# Editing a minibinder against a CGNR zinc finger protein

The target is a zinc finger CGNR domain-containing protein.

Target sequence: MPHYPNRFSPMPTTPAPASEIPASIADHPVLDMLNTVTSVDGRPHDVWQTDQDVSAWLVHAGWVDEPLAGRYPPGALLAVARHLREVIRTLVRARKAGKTASPDALNVFLRQAPSHLVLAWRSGMPRVERRRPADSVEQCLAPLAERAAQLLADGDFHRIRMCEHPDCPLWFYDHTRSHKRRWCSMATCGNRHKVAAYRRRQQG

Starting binder sequence: MSKKASKETLERIERILANPELSAEELRQLSYEVQLKVYEEIPPDQEYIILEALKKATKKGETEKEFLREAFKILLEELKKRQ

Predicted complex (target, then binder):
């Protein structure tokens, strides 16, 4: 078995409607969050339609261990998660453009729950665990905000790119050595570009 | 240079609030659409008002429909203050 830090064993072949959760193509968890807004037939599509959709996404993406059913007032998880996603999108776009933008809305989430370490015995072995309050939706989502702040501060924004296909809203982190990745994936938008370019040459 | 919600956005929120027959599903979709327009129209240092509206609404609504309608009401009030 290969020994990689942070390796996960996800199940990528989830069918619809669970297959509406986008494949993890961004190579960064914050960008995967932004990619919950996709494009279907040239129109924006938000895969987060209910509290349950957000809860399922958080579990699938590894942010929480169990579904959050009934934990928060109805509608609150969806609404606050959508708000956080768009706050992060605004900052990511500004950083990509070489501009500043107020961090105040993100900092509301960052001030939410200090965390602390605890030592726990798991299967006879000591583990250090980080514990954080999650009484509010803001506290539950604070880890996403923290990871976003790290991306904004430390990310290589020459490698953080939007897909070059028109009308594709997807972001990715180009970890290739050439720094030349142009598309969210070759299997989708890369091929669509090749087909369109071929047709233009055939017609001219 | 516009740094405030448009008249069209405010009127849309007013129409939403004036229609008591909108379902929770319809209100969820309208909330998303309205929020996207607000993010486009207000400066980023005012985006916090959206979260504050949501937080206040959680203290009042017991159903999703009540929550969303209260959130629209509070958001409209905050946007109007900044006209």
């Amino acid at each position: 078995m290969p020994h990689y830090p942070n390796r996960f064993s996800p199940m990528p072949t989830t069918p619809a409607p669970a297959s509406e959760i986008p494949a993890s193509i961004a190579d960064h968890p914050v960008l995967d969050m932004l990619n919950t807004v996709t494009s279907v037939d040239g129109r924006p599509h938000d895969v987060w339609q209910t509290d349950q959709d957000v809860s399922a996404w958080l579990v699938h993406a590894g942010w929480v261990d169990e579904p959050l059913a009934g934990r928060y007032p109805p509608g609150a998880l969806l609404a606050v998660a959508r708000h956080l996603r768009e706050v992060i999108r605004t900052l990511v776009r500004a950083r990509k453009a070489g501009k500043t933008a107020s961090p105040d809305a993100l900092n509301v989430f960052l001030r939410q729950a200090p965390s602390h370490l605890v030592l726990a015995w798991r299967s006879g072995m000591p583990r250090v665990e980080r514990r954080r309050p999650a009484d509010s939706v803001e506290q539950c989502l604070a880890p996403l905000a923290e990871r976003a702040a790290q991306l904004l501060a430390d990310g290589d924004f020459h490698r953080i790119r939007m897909c070059e296909h028109p009308d594709c809203p997807l972001w990715f982190y180009d970890h290739t050595r050439s720094h030349k990745r142009r598309w969210c994936s070759m299997a989708t938008c890369g091929n669509r570009h090749k087909v369109a370019a071929y047709r233009r040459r055939q017609q001219g | 240079m516009s740094k405030k919600a448009s008249k069209e956005t405010l009127e849309r929120i007013e129409r939403i609030l004036a229609n008591p027959e909108l379902s929770a599903e319809e209100l969820r979709q309208l909330s998303y659409e309205v929020q996207l327009k607000v993010y486009e129209e207000i400066p980023p240092d005012q985006e916090y008002i959206i979260l504050e509206a949501l937080k206040k609404a959680t203290k009042k609504g017991e159903t999703e429909k009540e929550f969303l309608r209260e959130a629209f009401k509070i958001l409209l009030e905050e946007l109007k203050k900044r006209q």

All structures and binding effects described here are computed predictions, not measurements.

## 1. Arginine 28 to lysine

Q: Does changing the binder's arginine 28 to lysine improve complementarity with the target?

A: No, predicted binding is far worse than for the parent (the best design so far, here the starting sequence). Arg28, on binder helix 2, hydrogen-bonds to the backbone of target Gln49, rests against Leu78 and bonds to Arg82 through its own backbone. Lysine keeps only the Gln49 bond, and the binder shifts. Positive charge alone seems insufficient here.

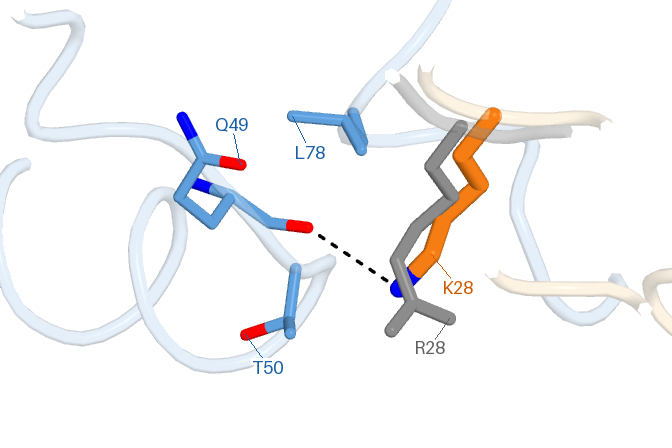
Arginine 28 to lysine, with the old side chain in gray, the new one in orange, and target Gln49, Thr50 and Leu78 in blue. Throughout, dashed lines are the polar contacts of just the one model drawn; the text goes by what most predictions agree on, which may be fewer bonds.

## 2. Glutamine 35 to glutamate

Q: After editing glutamine 35 to glutamate, does the binder bind more or less avidly?

A: Apparently neither; predicted binding is about the same, so the parent stays. Gln35, on helix 2, only grazes target Ala79 and His83, whereas glutamate packs against His83 and hydrogen-bonds to it. Binder Tyr32 gains bonds to target Arg85 and Glu86, but binder Tyr39 loses its bond to the His83 backbone. The gains and loss may cancel.

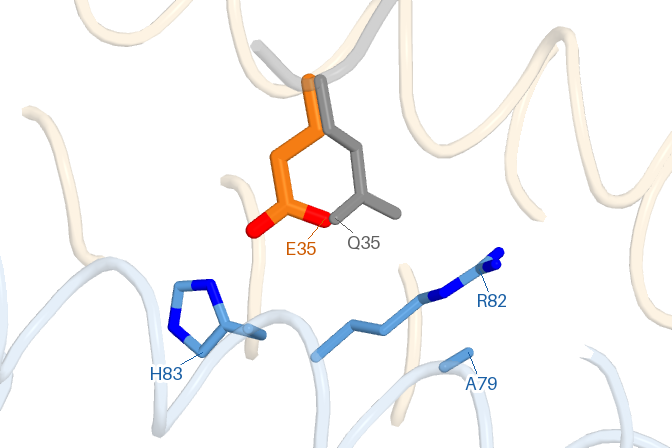
Glutamine 35 to glutamate, beside target Ala79, Arg82 and His83.

## 3. Glutamate 64 to lysine

Q: Is the glutamate 64 to lysine candidate an improvement in binding?

A: No, it is a large predicted regression. Glu64, on helix 4, lies against Pro74 and Gly75 in a target loop. With lysine, the binder cannot be placed reliably. The reversed charge or longer side chain may be responsible, but the contacts do not settle it.

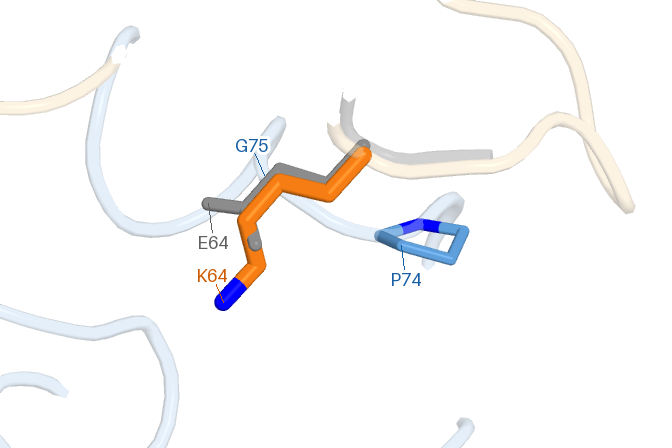
Glutamate 64 to lysine, overlaid on the parent's pose near target Pro74 and Gly75.

## 4. Arginine 28 to glutamate

Q: Does changing arginine 28 to glutamate improve the fit at the interface?

A: No, modelled binding worsens sharply, and no dependable binding arrangement emerges. Glutamate is shorter than arginine and its charged side chain cannot donate a hydrogen bond, so it probably gives up the link to the backbone of target Gln49.

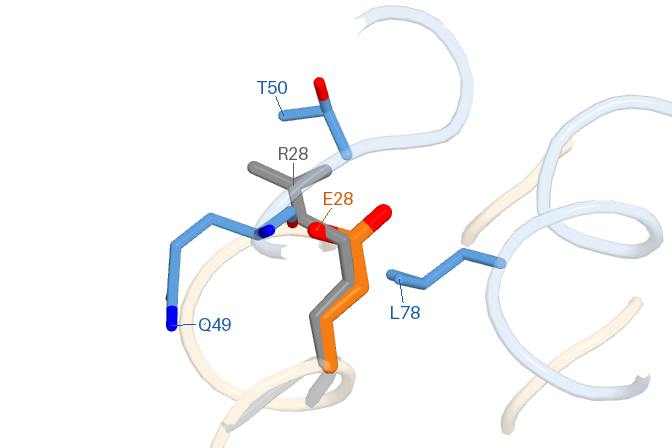
Arginine 28 to glutamate, overlaid on the parent's pose with target Gln49, Thr50 and Leu78.

## 5. Threonine 63 to isoleucine

Q: With threonine 63 changed to isoleucine, is the target bound more or less avidly?

A: Far less avidly, the prediction suggests. Thr63 sits in a binder loop and just brushes target Pro74. Isoleucine finds no lasting contact, the binder moves, and its Glu64 loses touch with Pro74. Threonine may help position the adjoining helix, a common job for a small polar residue.

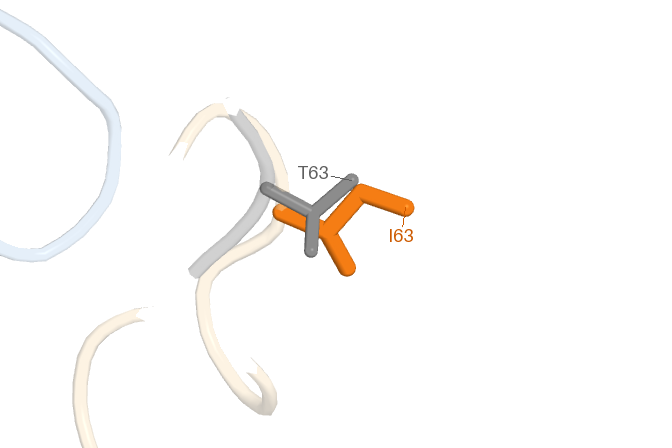
Threonine 63 to isoleucine, with no target residue near enough to draw.

## 6. Lysine 55 to asparagine

Q: Does the lysine 55 to asparagine candidate represent an improvement?

A: No, computed binding falls a long way. Lys55, on helix 3, lies along target Glu138 and forms a salt bridge with it. The shorter, neutral asparagine offers only a hydrogen bond. Binder Tyr32 again picks up target Arg85 and Glu86, which apparently cannot make up for the lost charge pair.

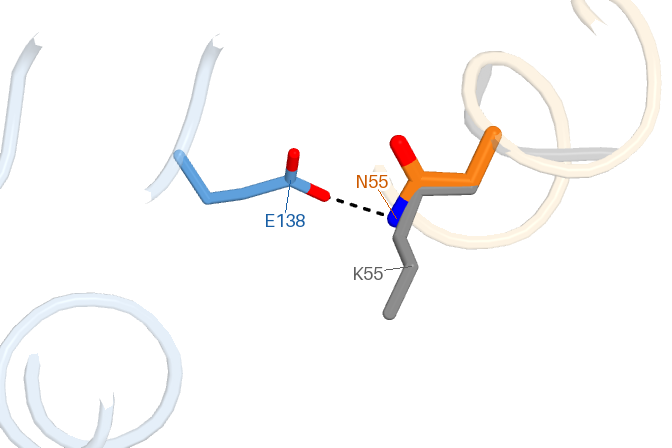
Lysine 55 to asparagine, next to target Glu138.

## 7. Leucine 51 to glutamine

Q: Does editing leucine 51 to glutamine make the interface more complementary?

A: No, predicted binding is much worse, and the binder's placement becomes uncertain. Leu51, on helix 3, nestles among target Val80, His83, Val108 and Phe109. Burying a polar amide in this largely hydrophobic patch probably costs hydrogen bonds to water and returns little.

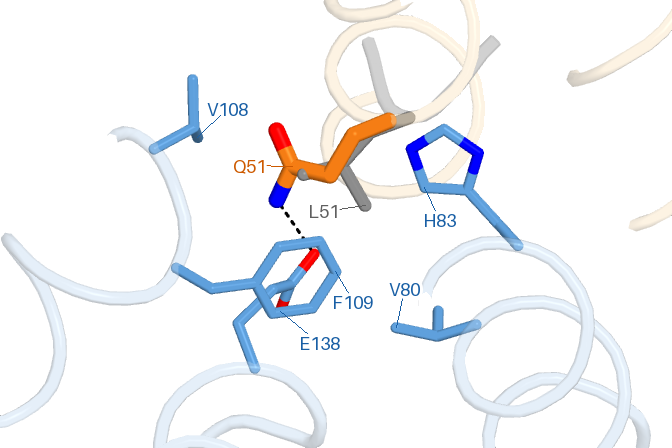
Leucine 51 to glutamine, among target Val80, His83, Val108, Phe109 and Glu138.

## 8. Tyrosine 32 to lysine

Q: After changing tyrosine 32 to lysine, does the binder hold on more or less avidly?

A: Much less avidly, by prediction. Tyr32, on helix 2, leans on target Asp46 and Arg82, while the lysine candidate has no trustworthy placement. Lysine lacks the broad aromatic face and would bring a positive charge near Arg82, and either could matter.

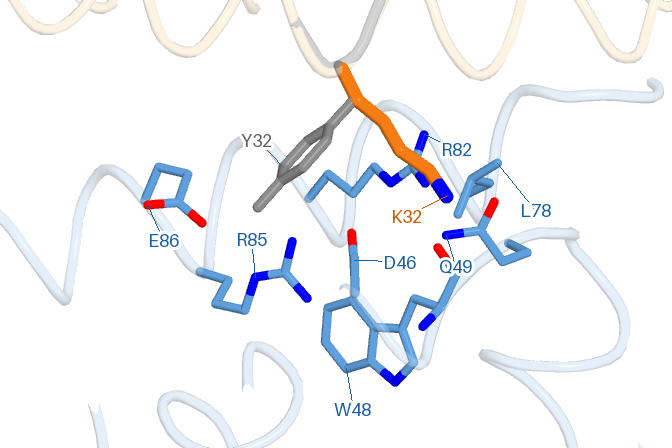
Tyrosine 32 to lysine, overlaid on the parent's pose amid target residues including Asp46, Arg82, Arg85 and Glu86.

## 9. Arginine 28 to tryptophan

Q: Does the arginine 28 to tryptophan candidate improve on the parent?

A: No, it is a predicted regression, though milder than with lysine or glutamate. Tryptophan covers target Gly75, Leu78 and Ala79 but loses the hydrogen bonds to Gln49 and Arg82. Binder Glu64 also ends up near the similarly charged target Asp51. The extra packing may partly offset these costs.

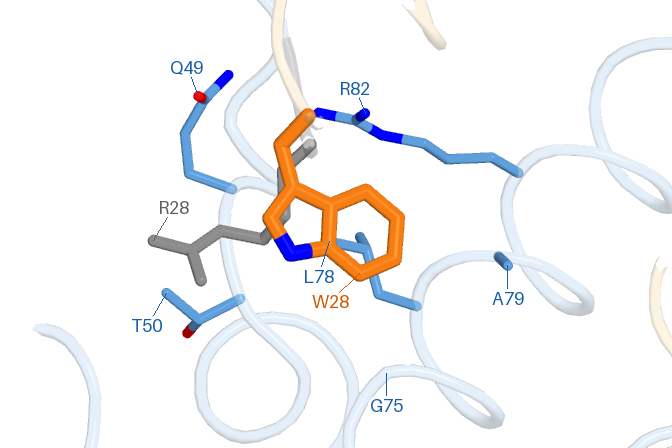
Arginine 28 to tryptophan, with target Gln49, Thr50, Gly75, Leu78, Ala79 and Arg82.

## 10. Leucine 51 to lysine

Q: Does changing leucine 51 to lysine improve complementarity?

A: No, modelled binding is far worse, with no reliable bound position. The edit would put a charge where leucine meets target Val80, Val108 and Phe109. Together with the glutamine result, this suggests that the patch needs a nonpolar partner.

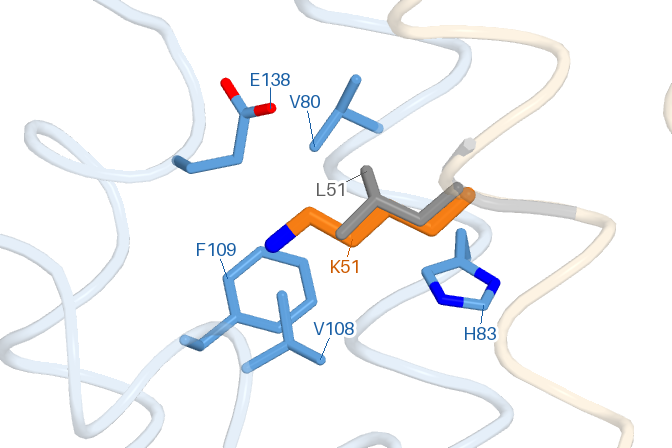
Leucine 51 to lysine, overlaid on the parent's pose with target Val80, His83, Val108, Phe109 and Glu138.

## 11. Leucine 36 to phenylalanine

Q: After editing leucine 36 to phenylalanine, is binding more or less avid?

A: Far less avid, according to the prediction. Leu36, on helix 2, sits against target Glu86. Phenylalanine makes no consistent contact, and the binder changes position. Both residues are hydrophobic, so the ring's size or rigidity is the likelier problem.

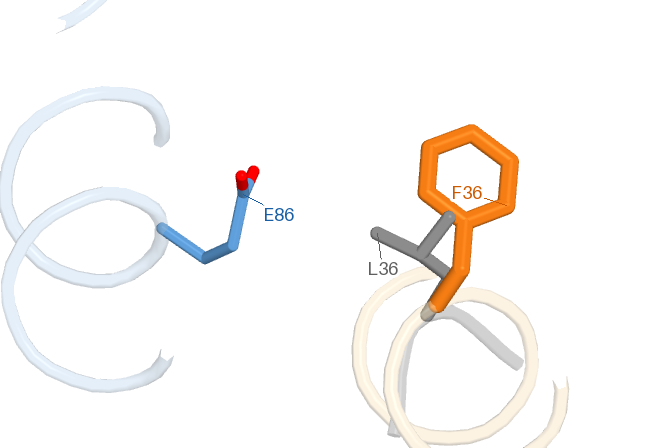
Leucine 36 to phenylalanine, beside target Glu86.

## 12. Phenylalanine 67 to leucine

Q: Is the phenylalanine 67 to leucine candidate an improvement?

A: No, it is a large computed step backward. Phe67, on helix 4, spreads over target Gly75, Ala76 and Ala79, small residues that leave room for a flat ring. With leucine, the binder shifts and this position meets target Phe8 instead. Binder Tyr32 loses its packing against target Arg82, while binder Tyr39 and Ile50 lose contacts with target His83. The ring may help seat the whole binder.

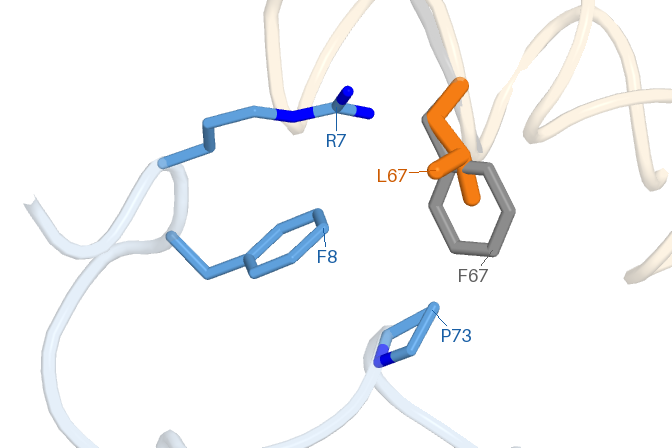
Phenylalanine 67 to leucine, with the parent overlaid on the new pose near target Arg7, Phe8 and Pro73.

## 13. Threonine 58 to methionine

Q: Does changing threonine 58 to methionine improve the fit to the target?

A: Yes, predicted binding improves, and this candidate becomes the parent. Thr58, on helix 3, scarcely reaches target Pro73 and Ala76, whereas methionine packs against Ala76. Its longer, flexible, nonpolar side chain probably fills space that threonine leaves open.

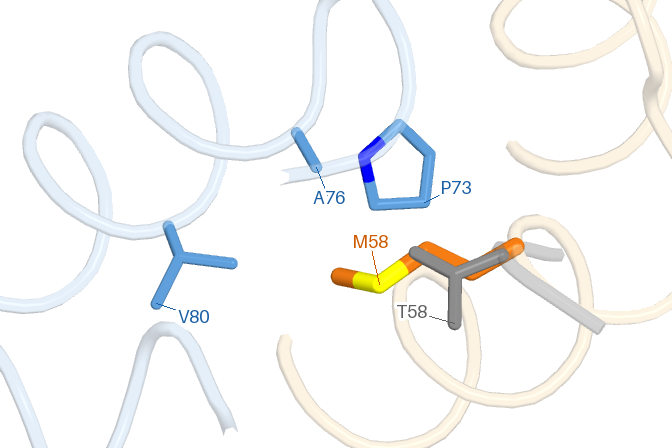
Threonine 58 to methionine, with target Pro73, Ala76 and Val80.

## 14. Glutamate 64 to phenylalanine

Q: After editing glutamate 64 to phenylalanine, does the binder bind more or less avidly?

A: Far less avidly than the Met58 parent, the prediction says. Phenylalanine keeps the contact with target Gly75 but loses Pro74, while binder Arg28 gains packing against target Gln49. These modest changes do not readily explain so large a drop.

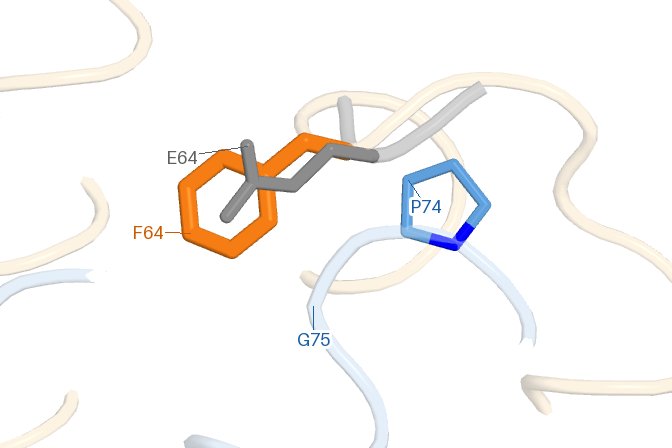
Glutamate 64 to phenylalanine, beside target Pro74 and Gly75.

## 15. Leucine 54 to phenylalanine

Q: Does the leucine 54 to phenylalanine candidate represent an improvement in binding?

A: No, it is a severe predicted regression, and the bound arrangement is left in doubt. Leu54, on helix 3, fits against target Ala79 and Val80. Where helices already meet closely, there may be no room for an aromatic ring.

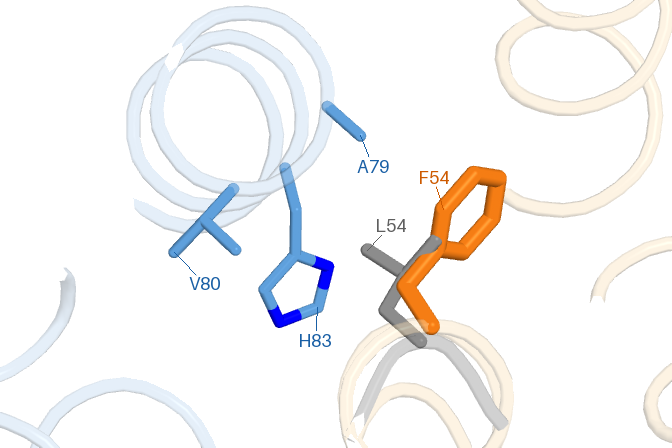
Leucine 54 to phenylalanine, overlaid on the parent's pose with target Ala79, Val80 and His83.

## 16. Tyrosine 39 to glutamate

Q: Does editing tyrosine 39 to glutamate improve complementarity at the interface?

A: No, computed binding worsens greatly, with no convincing placement. Tyr39, on helix 2, hydrogen-bonds to target His83 and packs against both His83 and Glu86. Glutamate removes the ring's packing surface and may be repelled by Glu86.

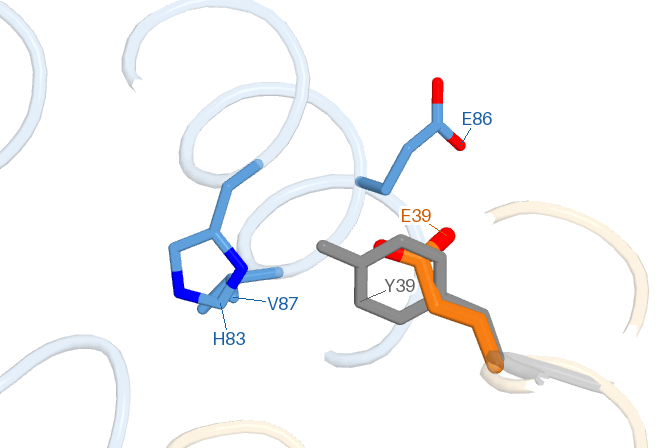
Tyrosine 39 to glutamate, overlaid on the parent's pose with target His83, Glu86 and Val87.

## 17. Arginine 28 to alanine

Q: With arginine 28 changed to alanine, is the target held more or less avidly?

A: Much less avidly, as modelled. Alanine loses target Gln49 and Leu78 and only skims Arg82. The binder shifts, its Tyr32 leaves target Asp46, and its Pro44 and Glu47 leave target Thr90. Arginine seems to combine reach, packing and hydrogen bonding in a way that none of these replacements matches.

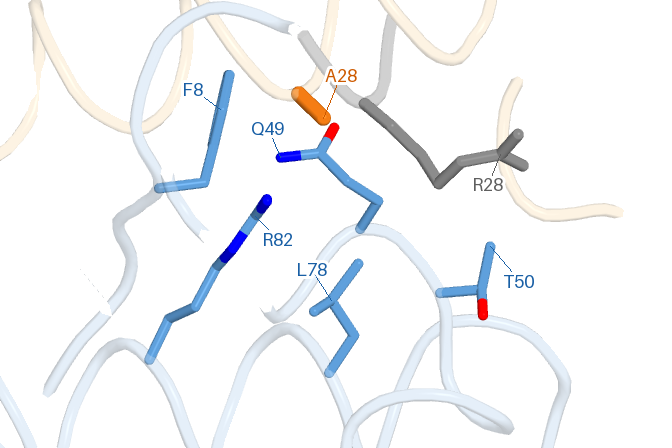
Arginine 28 to alanine, with target Phe8, Gln49, Thr50, Leu78 and Arg82.

## 18. Tyrosine 39 to methionine

Q: Is the tyrosine 39 to methionine candidate an improvement?

A: Yes, it is a predicted improvement, and the edit is kept. Methionine gives up target His83, stays against Glu86 and reaches Val87. Binder Tyr32 trades target Asp46 for hydrogen bonds to Arg85 and Glu86, while binder Pro44 and Glu47 let go of target Thr90. The same Tyr32 bonds appear in candidates 2 and 6 without a net benefit, so nonpolar packing against Val87 is a plausible explanation. It would also fit the poor result with glutamate.

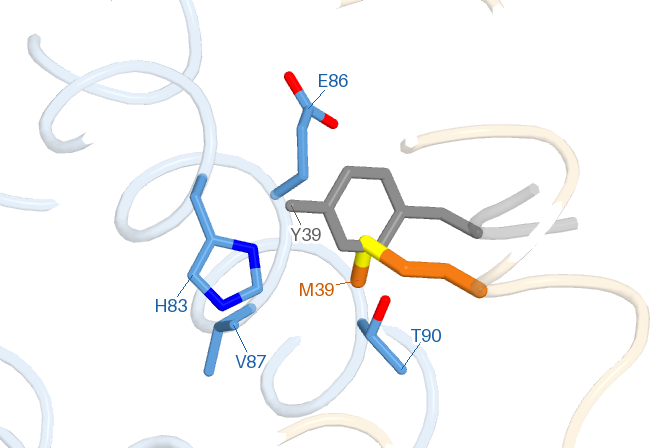
Tyrosine 39 to methionine, with target His83, Glu86, Val87 and Thr90.

## What this target wants from a binder

The best design carries threonine 58 to methionine and tyrosine 39 to methionine. It is predicted to bind far better than the starting design, and its interface is modelled with confidence.

Final binder sequence: MSKKASKETLERIERILANPELSAEELRQLSYEVQLKVMEEIPPDQEYIILEALKKAMKKGETEKEFLREAFKILLEELKKRQ

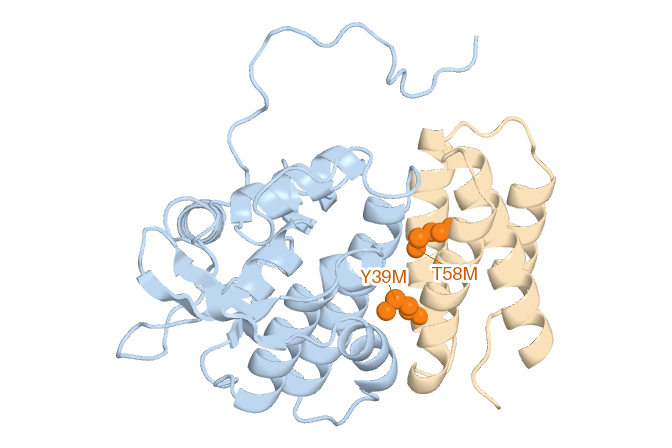
The final complex, with the target in pale blue, the binder in pale orange, and binder Met39 and Met58 as orange spheres.

The predictions favor a nonpolar center with side chains of closely matched size. Binder Leu51 meets target Val80, Val108 and Phe109, binder Leu54 meets target Ala79 and Val80, and the binder's Phe67 ring covers target Gly75, Ala76 and Ala79. Flexible methionines extend this surface: in the final design, Met58 reaches target Pro73, Ala76 and Val137, and Met39 reaches target Glu86 and Val87.

Around that center, they favor specific polar partners: Arg28 for the backbone of target Gln49, Tyr32 for target Arg82, Arg85 and Glu86, and Lys55 for a salt bridge with target Glu138. They also favor keeping binder Thr63 and Glu64 near the target's Pro74 loop, though the reason is less clear.

The predictions argue against polar or charged residues at binder position 51, a negative charge at 39, phenylalanine in place of Leu36 or Leu54, and shrinking Phe67 to leucine. Added bulk is favored at position 58, where the original side chain falls short of the target, but not at these leucines, which already reach it.